# Substitutions in a minibinder against a bacterial CBS domain-containing protein

The target is a bacterial CBS domain-containing protein: MKNLSVFALAFNDHLVQPEEFEDIKPATPALAILTDFRSHKPHMVDSHLEAAEALELMRAEDVRIKLVVDDHKEFVGVISVDDLSHHKMLLKQMALQLKHDELLVRDLMHPRGEIRAIDFDQFKKCTVGDVVSTLKKSHQEYLLVVDKEAHHIRGIVAARDIASRLHVPVEIEKELTFMDIFSAVKAH

The starting minibinder is: DDIEDAIRRAYRRYFRILERHDSEQTRMLREFLREYYEDVLRRLDRARRRGRRRRRRRRRQRYLYRDFLEYVRAIMEFYREIVRRQR

In silico complex, binder last:
């Protein structure tokens, strides 16, 4: 009787999912990178939820971006994990003279008036490369996609998701430079 | 236990540093640090008691320690800026 060989996992053995095998290129139609709210329920959070609680929910759900809604479920802004950094929360604590657990999502979110969007009808005619160029020019980590005639927030595109699927470095928010690394080491 | 001790030592060290400069802003930073420290200790105590598995409890505890140190780093960045501007 022979036994099959068994072995311990290497540190670089990883799970795969179907999405990882959907290669994209700059010429790929933009629809391929849309998180379409007709097929994906948007991740939402109430504007009056405690900011610390929202961060816990986002980490537990493994989501980096949530749409913020009011008591009537109307869209009022967007919040990301980066908006809930200790630095940004401390800045608000000092400005508002509030305790950490007294900050609300609405205190840290990007309000609706600051949010930028791409028209869905134009988006359908674009490529991934067009969306990447748009995100870079506008200095946006994400953009909403809006169906203007229906008045629907139809979906979202996120720079981090696109970068991952194009297999490029994910340093869109801030490029690390030698001076940034040197400053962090020296501060120690 | 080791994690709790590390958090307490870090708190005492950095609280003393924050005491070296007395202003309204540095008093706020000391209060914020104390409040966060107390909250982290409460969450650490829960993580030790309520987890289903020993490994999950340990992972949560290590996360709390890293999170506290990241909070201290942010506090110190503001402290240094406050001290720099008041000269």
């Amino acid at each position: 009787m022979k036994n099959l060989s068994v072995f311990a996992l290497a540190f670089n053995d990883h799970l795969v999912q179907p999405e990882e095998f959907e290669d994209i290129k700059p010429a790929t139609p933009a629809l391929a990178i849309l998180t379409d709210f007709r097929s994906h329920k948007p991740h939402m959070v109430d504007s009056h939820l405690e900011a610390a609680e929202a961060l816990e929910l986002m980490r537990a759900e493994d989501v980096r971006i949530k749409l913020v809604v009011d008591d009537h479920k109307e869209f009022v802004g967007v919040i990301s994990v980066d908006d809930l950094s200790h630095h940004k929360m401390l800045l608000k604590q000092m400005a508002l003279q509030l305790k950490h657990d007294e900050l609300l999502v609405r205190d840290l979110m990007h309000p609706r008036g600051e949010i930028r969007a791409i028209d869905f009808d134009q988006f359908k005619k674009c490529t991934v490369g067009d969306v990447v160029s748009t995100l870079k020019k506008s200095h946006q980590e994400y953009l909403l996609v809006v169906d203007k005639e229906a008045h629907h927030i139809r979906g979202i595109v996120a720079a981090r998701d696109i970068a991952s699927r194009l297999h490029v470095p994910v340093e869109i928010e801030k490029e690390l430079t030698f001076m940034d690394i040197f400053s962090a080491v020296k501060a120690h | 236990d080791d994690i709790e001790d590390a958090i307490r030592r870090a708190y005492r060290r950095y609280f003393r540093i924050l005491e070296r400069h007395d202003s309204e802003q540095t008093r706020m930073l000391r209060e914020f640090l104390r409040e966060y420290y107390e909250d982290v200790l409460r969450r650490l105590d829960r993580a030790r008691r309520r987890g289903r598995r020993r490994r999950r409890r340990r992972r949560r505890q290590r996360y709390l320690y890293r999170d506290f140190l990241e909070y201290v780093r942010a506090i110190m960045e503001f402290y240094r800026e406050i001290v720099r501007r008041q000269r």

All structures and effects on binding described here are computed predictions, not measurements.

## Design 1: E to R at position 35, Y to F at 71, A to V at 74, R to K at 80

In the starting binder, E35 touches target K99, Y71 rests on target H86 and L90, A74 meets the same histidine, and R80 has no steady partner. In this variant, the predicted interaction is greatly weakened, and the starting design stays. No reliable pose emerges to explain why, although arginine may be repelled by target K99.

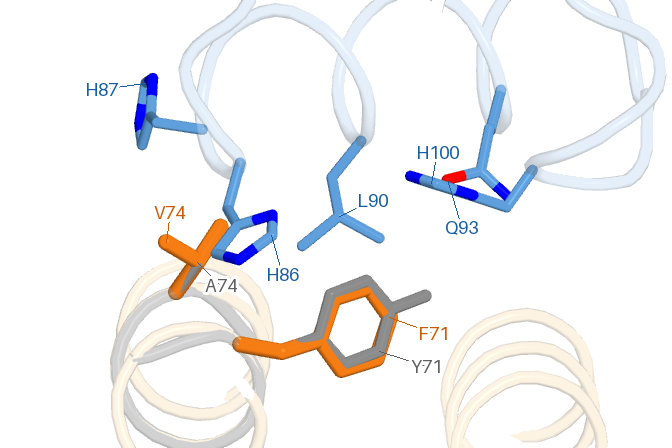
Y to F at position 71 and A to V at 74, laid onto the earlier pose, with old side chains gray, new ones orange, and target residues, including H86 and L90, blue. Each close-up shows one of several predicted models, with close polar atoms joined by dashes; only those that persist from model to model count as bonds in the text.

## Design 2: E to D at position 35, I to F at 75

Binder E35 lies against target K99, and binder I75 against target L90. Our model suggests that the pair severely hinders recognition, so it is dropped. The binder cannot be placed with confidence. A phenyl ring may crowd target L90, but neither substitution is tested alone.

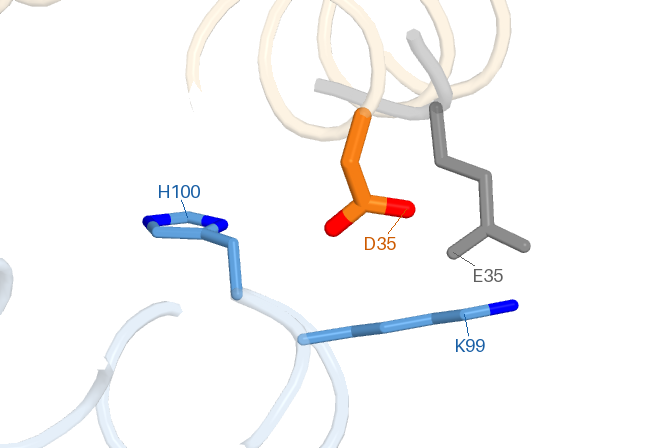
E to D at position 35, with target K99 and H100.

## Design 3: Y to W at position 71, E to I at 77

Binder Y71 contacts target H86 and L90, while binder E77 grazes target H87. Carrying both substitutions, the binder is predicted to be weaker than the starting design, which stays. Tryptophan reaches further, to target M89 and H100, but isoleucine finds no partner, and contacts elsewhere with target M94 and H87 disappear. Those losses may outweigh the larger ring's reach.

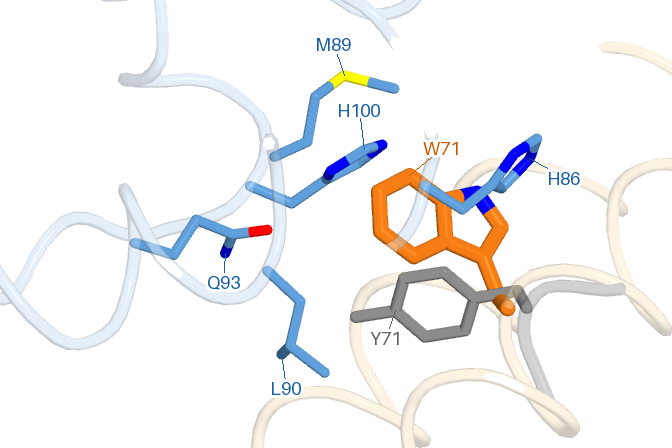
Y to W at position 71, with the old binder laid onto the new pose, near target H86, M89, L90 and H100.

## Design 4: F to R at position 32, E to I at 77

Binder F32 sits on target L90, Q93 and M94, and binder E77 brushes target H87. The computed result is a large loss of binding, and neither substitution is kept. Arginine hydrogen-bonds to the backbone of target L98 but leaves M94, while isoleucine again lacks a partner. This largely nonpolar patch may prefer a ring to a flexible, charged chain.

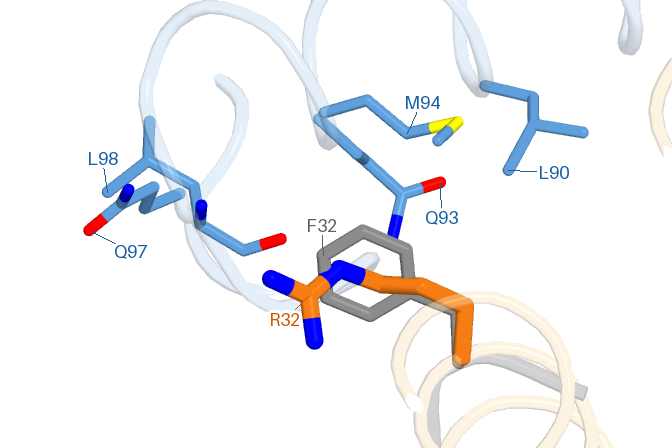
F to R at position 32, with target L90, Q93, M94 and L98.

## Design 5: F to H at position 32, E to D at 35, D to W at 39, F to T at 78

Binder F32 covers target L90, Q93 and M94, and binder E35 touches target K99. Binder D39 has no steady contact, while F78 lies across target H87, L90, L91 and M94. The prediction is improved binding, making this the best design so far.

The pose shifts. Binder H32 retains the phenylalanine's partners, D35 adds a hydrogen bond to the backbone of target H100, and T78 only skims the surface. Binder W39 hydrogen-bonds to target E50 and rests on target A52, H100 and D101. Binder R42 and R43 gain salt bridges to target D101 and E53, respectively. Tryptophan plausibly supplies a new anchor, though the four substitutions share the credit.

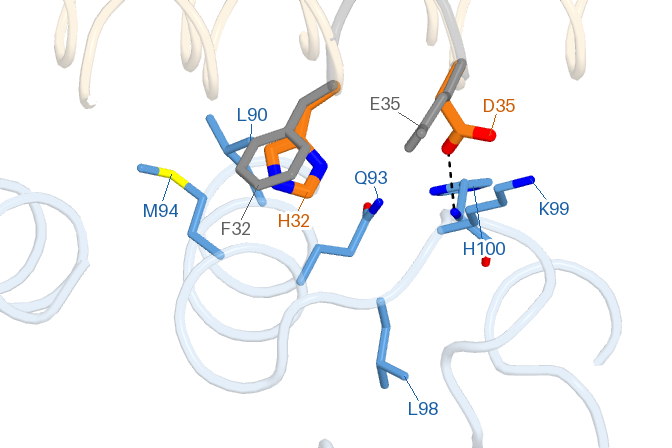
F to H at position 32 and E to D at 35, with the old binder laid onto the new pose, near target L90, M94, K99 and H100.

## Design 6: Y to D at position 36, R to K at 66, R to K at 73, E to R at 81

Binder Y36 leans on target H100, and binder R66 lies near the similarly charged target R59. Binder R73 and E81 have no steady partners. For predicted binding, the set is strongly detrimental and is discarded. Aspartate scarcely reaches target H100, the lysines make no lasting contact, and arginine grazes target F178. Losing the aromatic ring at position 36 is a plausible cause.

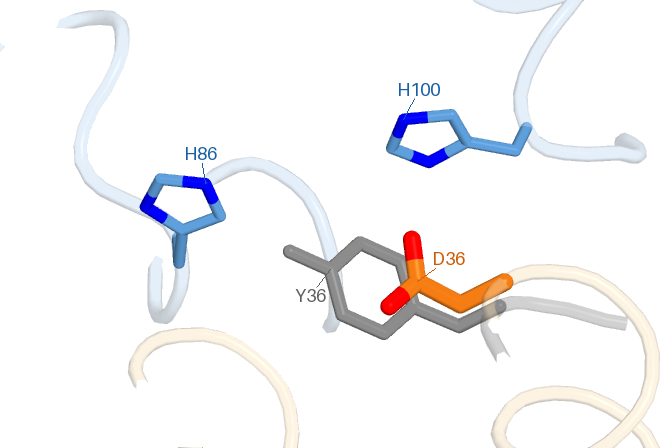
Y to D at position 36, with target H86 and H100.

## Design 7: Y to T at position 36, R to K at 43, Y to Q at 63, E to N at 70

Binder Y36 touches target H100, and binder R43 forms salt bridges with target E53 and E56. Binder Y63 meets target R59, and binder E70 hydrogen-bonds to target H86. In this variant, the modelled interaction is weakened, so design 5 stands.

Glutamine still meets target R59, but threonine hardly reaches target H100, lysine bridges only to target E53, and asparagine loses the hydrogen bond. Several modest losses probably add up.

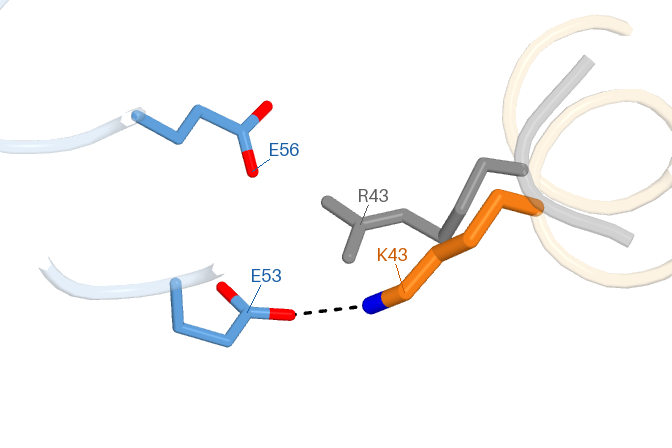
R to K at position 43, with target E53 and E56.

## Design 8: W to L at position 39, A to Q at 74

Binder W39 engages target E50, A52, H100 and D101, while binder A74 touches target H87. Our model suggests that these substitutions greatly hinder recognition, and both are dropped. The pose shifts, and leucine, smaller and lacking a side-chain hydrogen-bond donor, merely brushes target H100. Glutamine's new hydrogen bond to target H87 apparently cannot compensate, which fits an anchoring role for tryptophan.

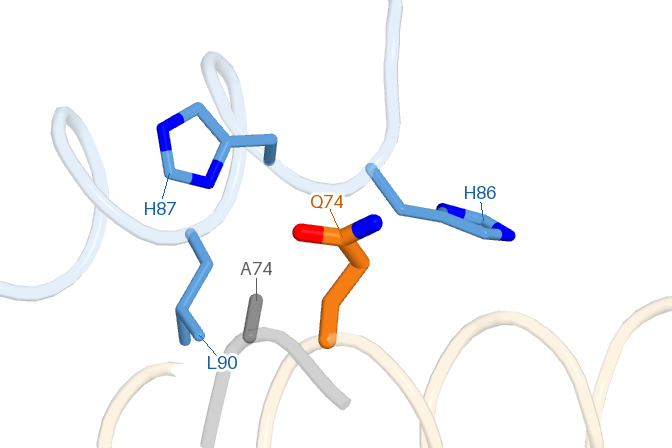
A to Q at position 74, with target H86, H87 and L90.

## Design 9: D to E at position 35, R to A at 66

Binder D35 contacts target K99 and the backbone of H100, and binder R66 sits near target R59. The computed result is a large loss of binding relative to design 5, which stays. Glutamate keeps the backbone hydrogen bond, but its longer chain brings negative charge close to target D101. That repulsion may be responsible, although alanine, which makes no steady contact, could also contribute.

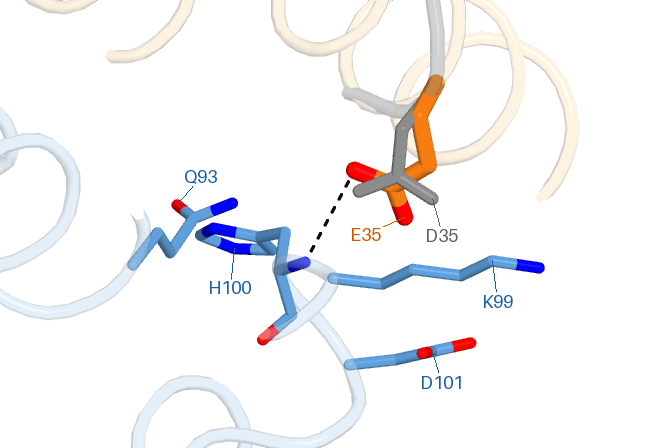
D to E at position 35, with target K99, H100 and D101.

## Design 10: R to K at position 42, R to Y at 66, D to E at 67, E to K at 77

Binder R42 and D67 form salt bridges with target D101 and R59, respectively. Binder R66 is near target R59, and binder D67 and E77 meet target H86 and H87, the latter lightly. The prediction is weaker binding, so the set is not kept.

Binder E67 retains its bridge and hydrogen-bonds to target H86, and binder K77 settles on target H87. However, binder K42 and Y66 lack steady partners, and binder E70 loses its hydrogen bond. The broken bridge to target D101 may be part of the cost.

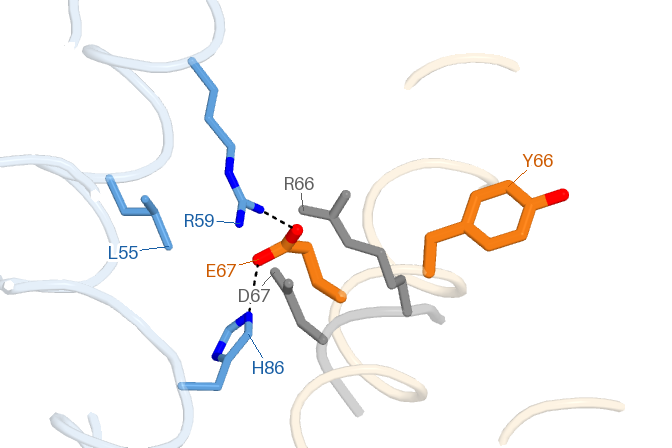
D to E at position 67 and R to Y at 66, with target L55, R59 and H86.

## Design 11: Q to N at position 25, M to N at 28

Binder Q25 has no steady contact, and M28 touches target M94. For predicted binding, the pair is about neutral, and design 5 remains the best design so far. Binder N25 stays unengaged and N28 only grazes target M94, suggesting that the methionine contact is dispensable.

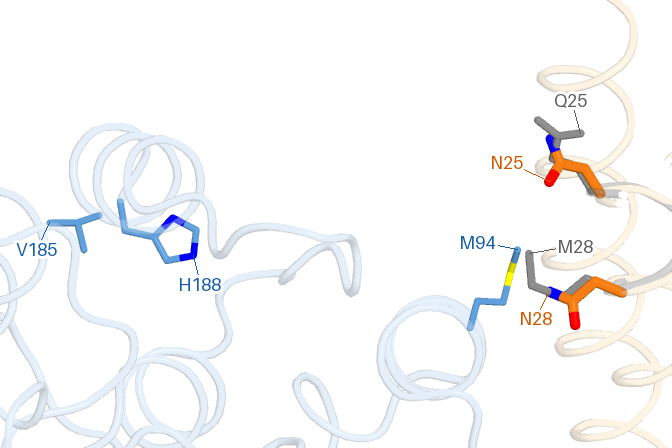
M to N at position 28 and Q to N at 25, with target M94, V185 and H188.

## Design 12: M to N at position 28, Y to H at 71

Binder M28 touches target M94, while binder Y71 rests on target H86 and L90 and hydrogen-bonds to target Q93. Carrying both substitutions, the binder is expected to bind more strongly and becomes the best design so far.

Asparagine again grazes target M94. Histidine hydrogen-bonds to target H86, binder L29 reaches target L90, and binder Y63 bonds to the backbone of target E56. Since the asparagine was part of a neutral pair in design 11, the compact, polar ring at position 71 is the likelier source of the gain.

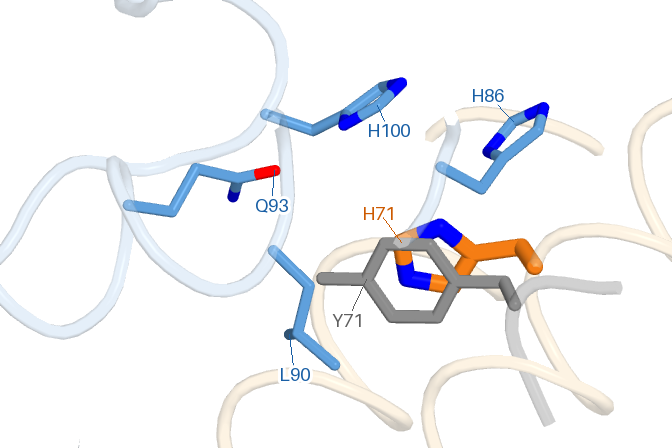
Y to H at position 71, with target H86, L90 and Q93.

## Design 13: E to D at position 70, I to L at 82

Binder E70 now forms a salt bridge with target R59 and touches target H86, while binder I82 meets target F182. In this variant, the predicted interaction is weakened, so design 12 stays. Aspartate keeps the histidine contact but loses the bridge, and leucine leaves target F182. Side-chain length and branching appear to matter even when the chemistry is conserved.

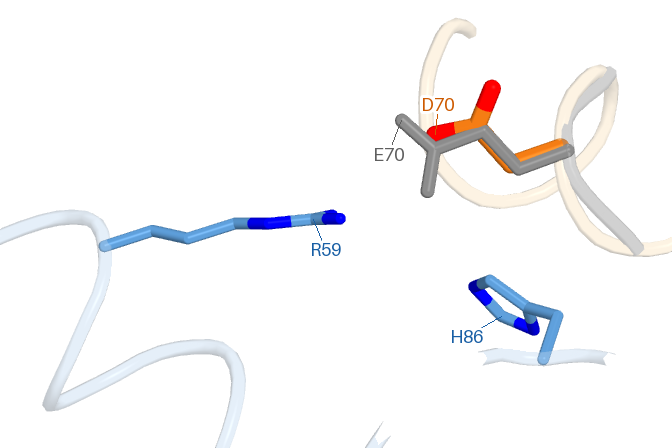
E to D at position 70, with target R59 and H86.

## Design 14: N to M at position 28, Y to Q at 63, H to W at 71, R to A at 85

Binder N28 grazes target M94, and binder Y63 engages target E56 and R59. Binder H71 bonds to target H86, and binder R85 lies on target M179 and F182. Our model suggests that recognition is essentially unaffected, and design 12 is retained.

Methionine regains target M94, and tryptophan spreads over target H86, M89, L90, Q93 and H100. Meanwhile glutamine loses target E56, alanine loses target F182, and binder W39 releases target E50 and D101. The gains and losses may cancel.

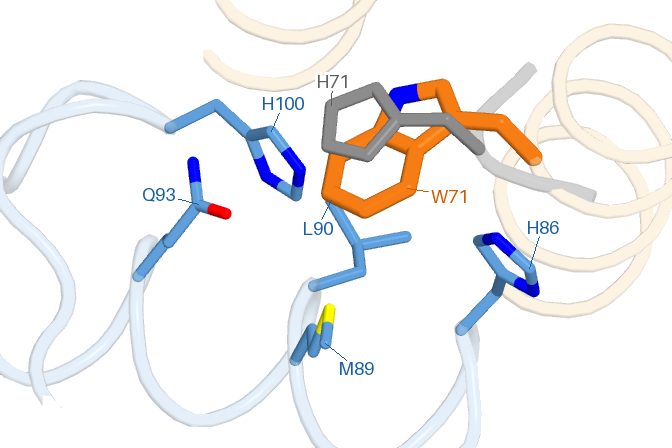
H to W at position 71, with target H86, M89, L90, Q93 and H100.

## Design 15: N to Q at position 28, D to K at 35, A to F at 74, E to T at 81

Binder N28 brushes target M94, and binder D35 engages target K99 and H100. Binder A74 fits against target H86 and H87, and binder E81 against target F178. The computed result is a large loss of binding, and the set is discarded. With no dependable pose, the cause is uncertain: lysine may repel target K99, or phenylalanine may crowd the histidines.

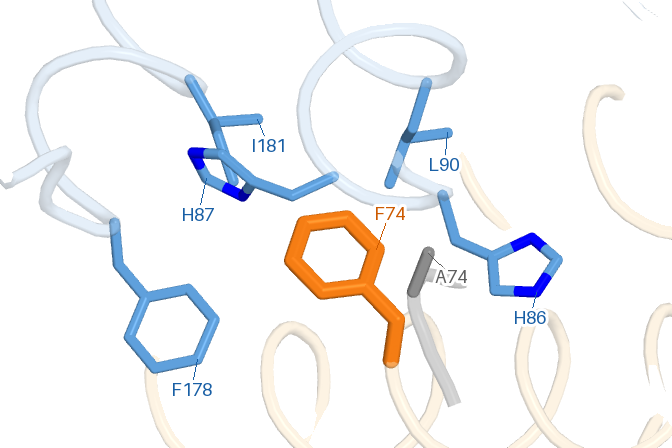
A to F at position 74, with target H86, H87, L90 and F178.

## Design 16: R to Y at position 66, R to F at 85

Binder R66 sits near target R59, and binder R85 rests on target M179 and F182. The prediction is weaker binding, so neither substitution is kept. Neither ring finds a steady partner, and binder Y63 loses target E56. Relieving the like-charge pairing apparently does not repay the lost packing.

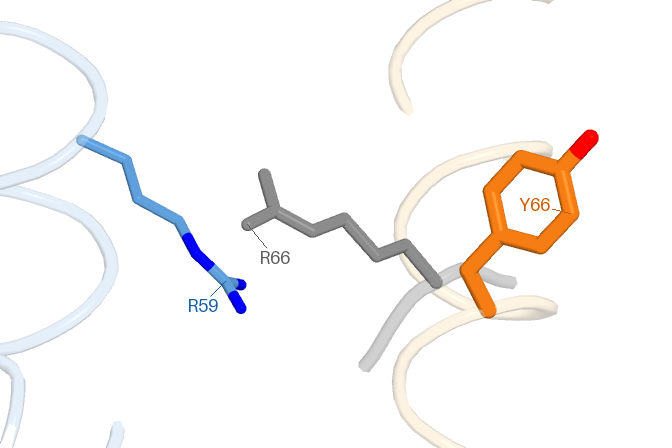
R to Y at position 66, with target R59.

## The final design and what the predictions favor

Design 12 is the best overall, with predicted binding far better than the start. It carries M to N at position 28, F to H at 32, E to D at 35, D to W at 39, Y to H at 71 and F to T at 78.

Its sequence is: DDIEDAIRRAYRRYFRILERHDSEQTRNLREHLRDYYEWVLRRLDRARRRGRRRRRRRRRQRYLYRDFLEHVRAIMETYREIVRRQR

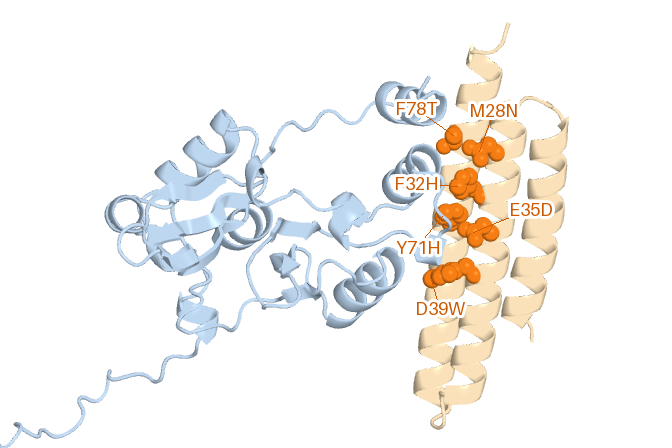
The final complex, with the target pale blue, the binder pale orange, and side chains that differ from the start as orange spheres.

Because substitutions come in groups, preferences at single positions are inferences. On the binder's second helix, the predictions favor a ring at position 32 against target L90, Q93 and M94, a short aspartate at 35 for the backbone of target H100, and tyrosine at 36 and tryptophan at 39 around that histidine. Arginines at 42 and 43 complement the target's acidic D101, E50, E53 and E56.

On the third helix, they favor histidine at 71 and a small alanine at 74 beside target H86, glutamate at 70 to reach target R59, and isoleucines at 75 and 82 for target L90 and F182. Tyrosine at 63 and arginine at 85 add contacts, though gains elsewhere may offset their loss.

The predictions disfavor positive charge or a longer acid at 35, arginine at 32, smaller side chains at 36 and 39, lysine at 42 and 43, and added bulk at 74 and 75. Every design replacing binder R66 also fares worse, so removing an apparent repulsion is no assurance of a predicted gain.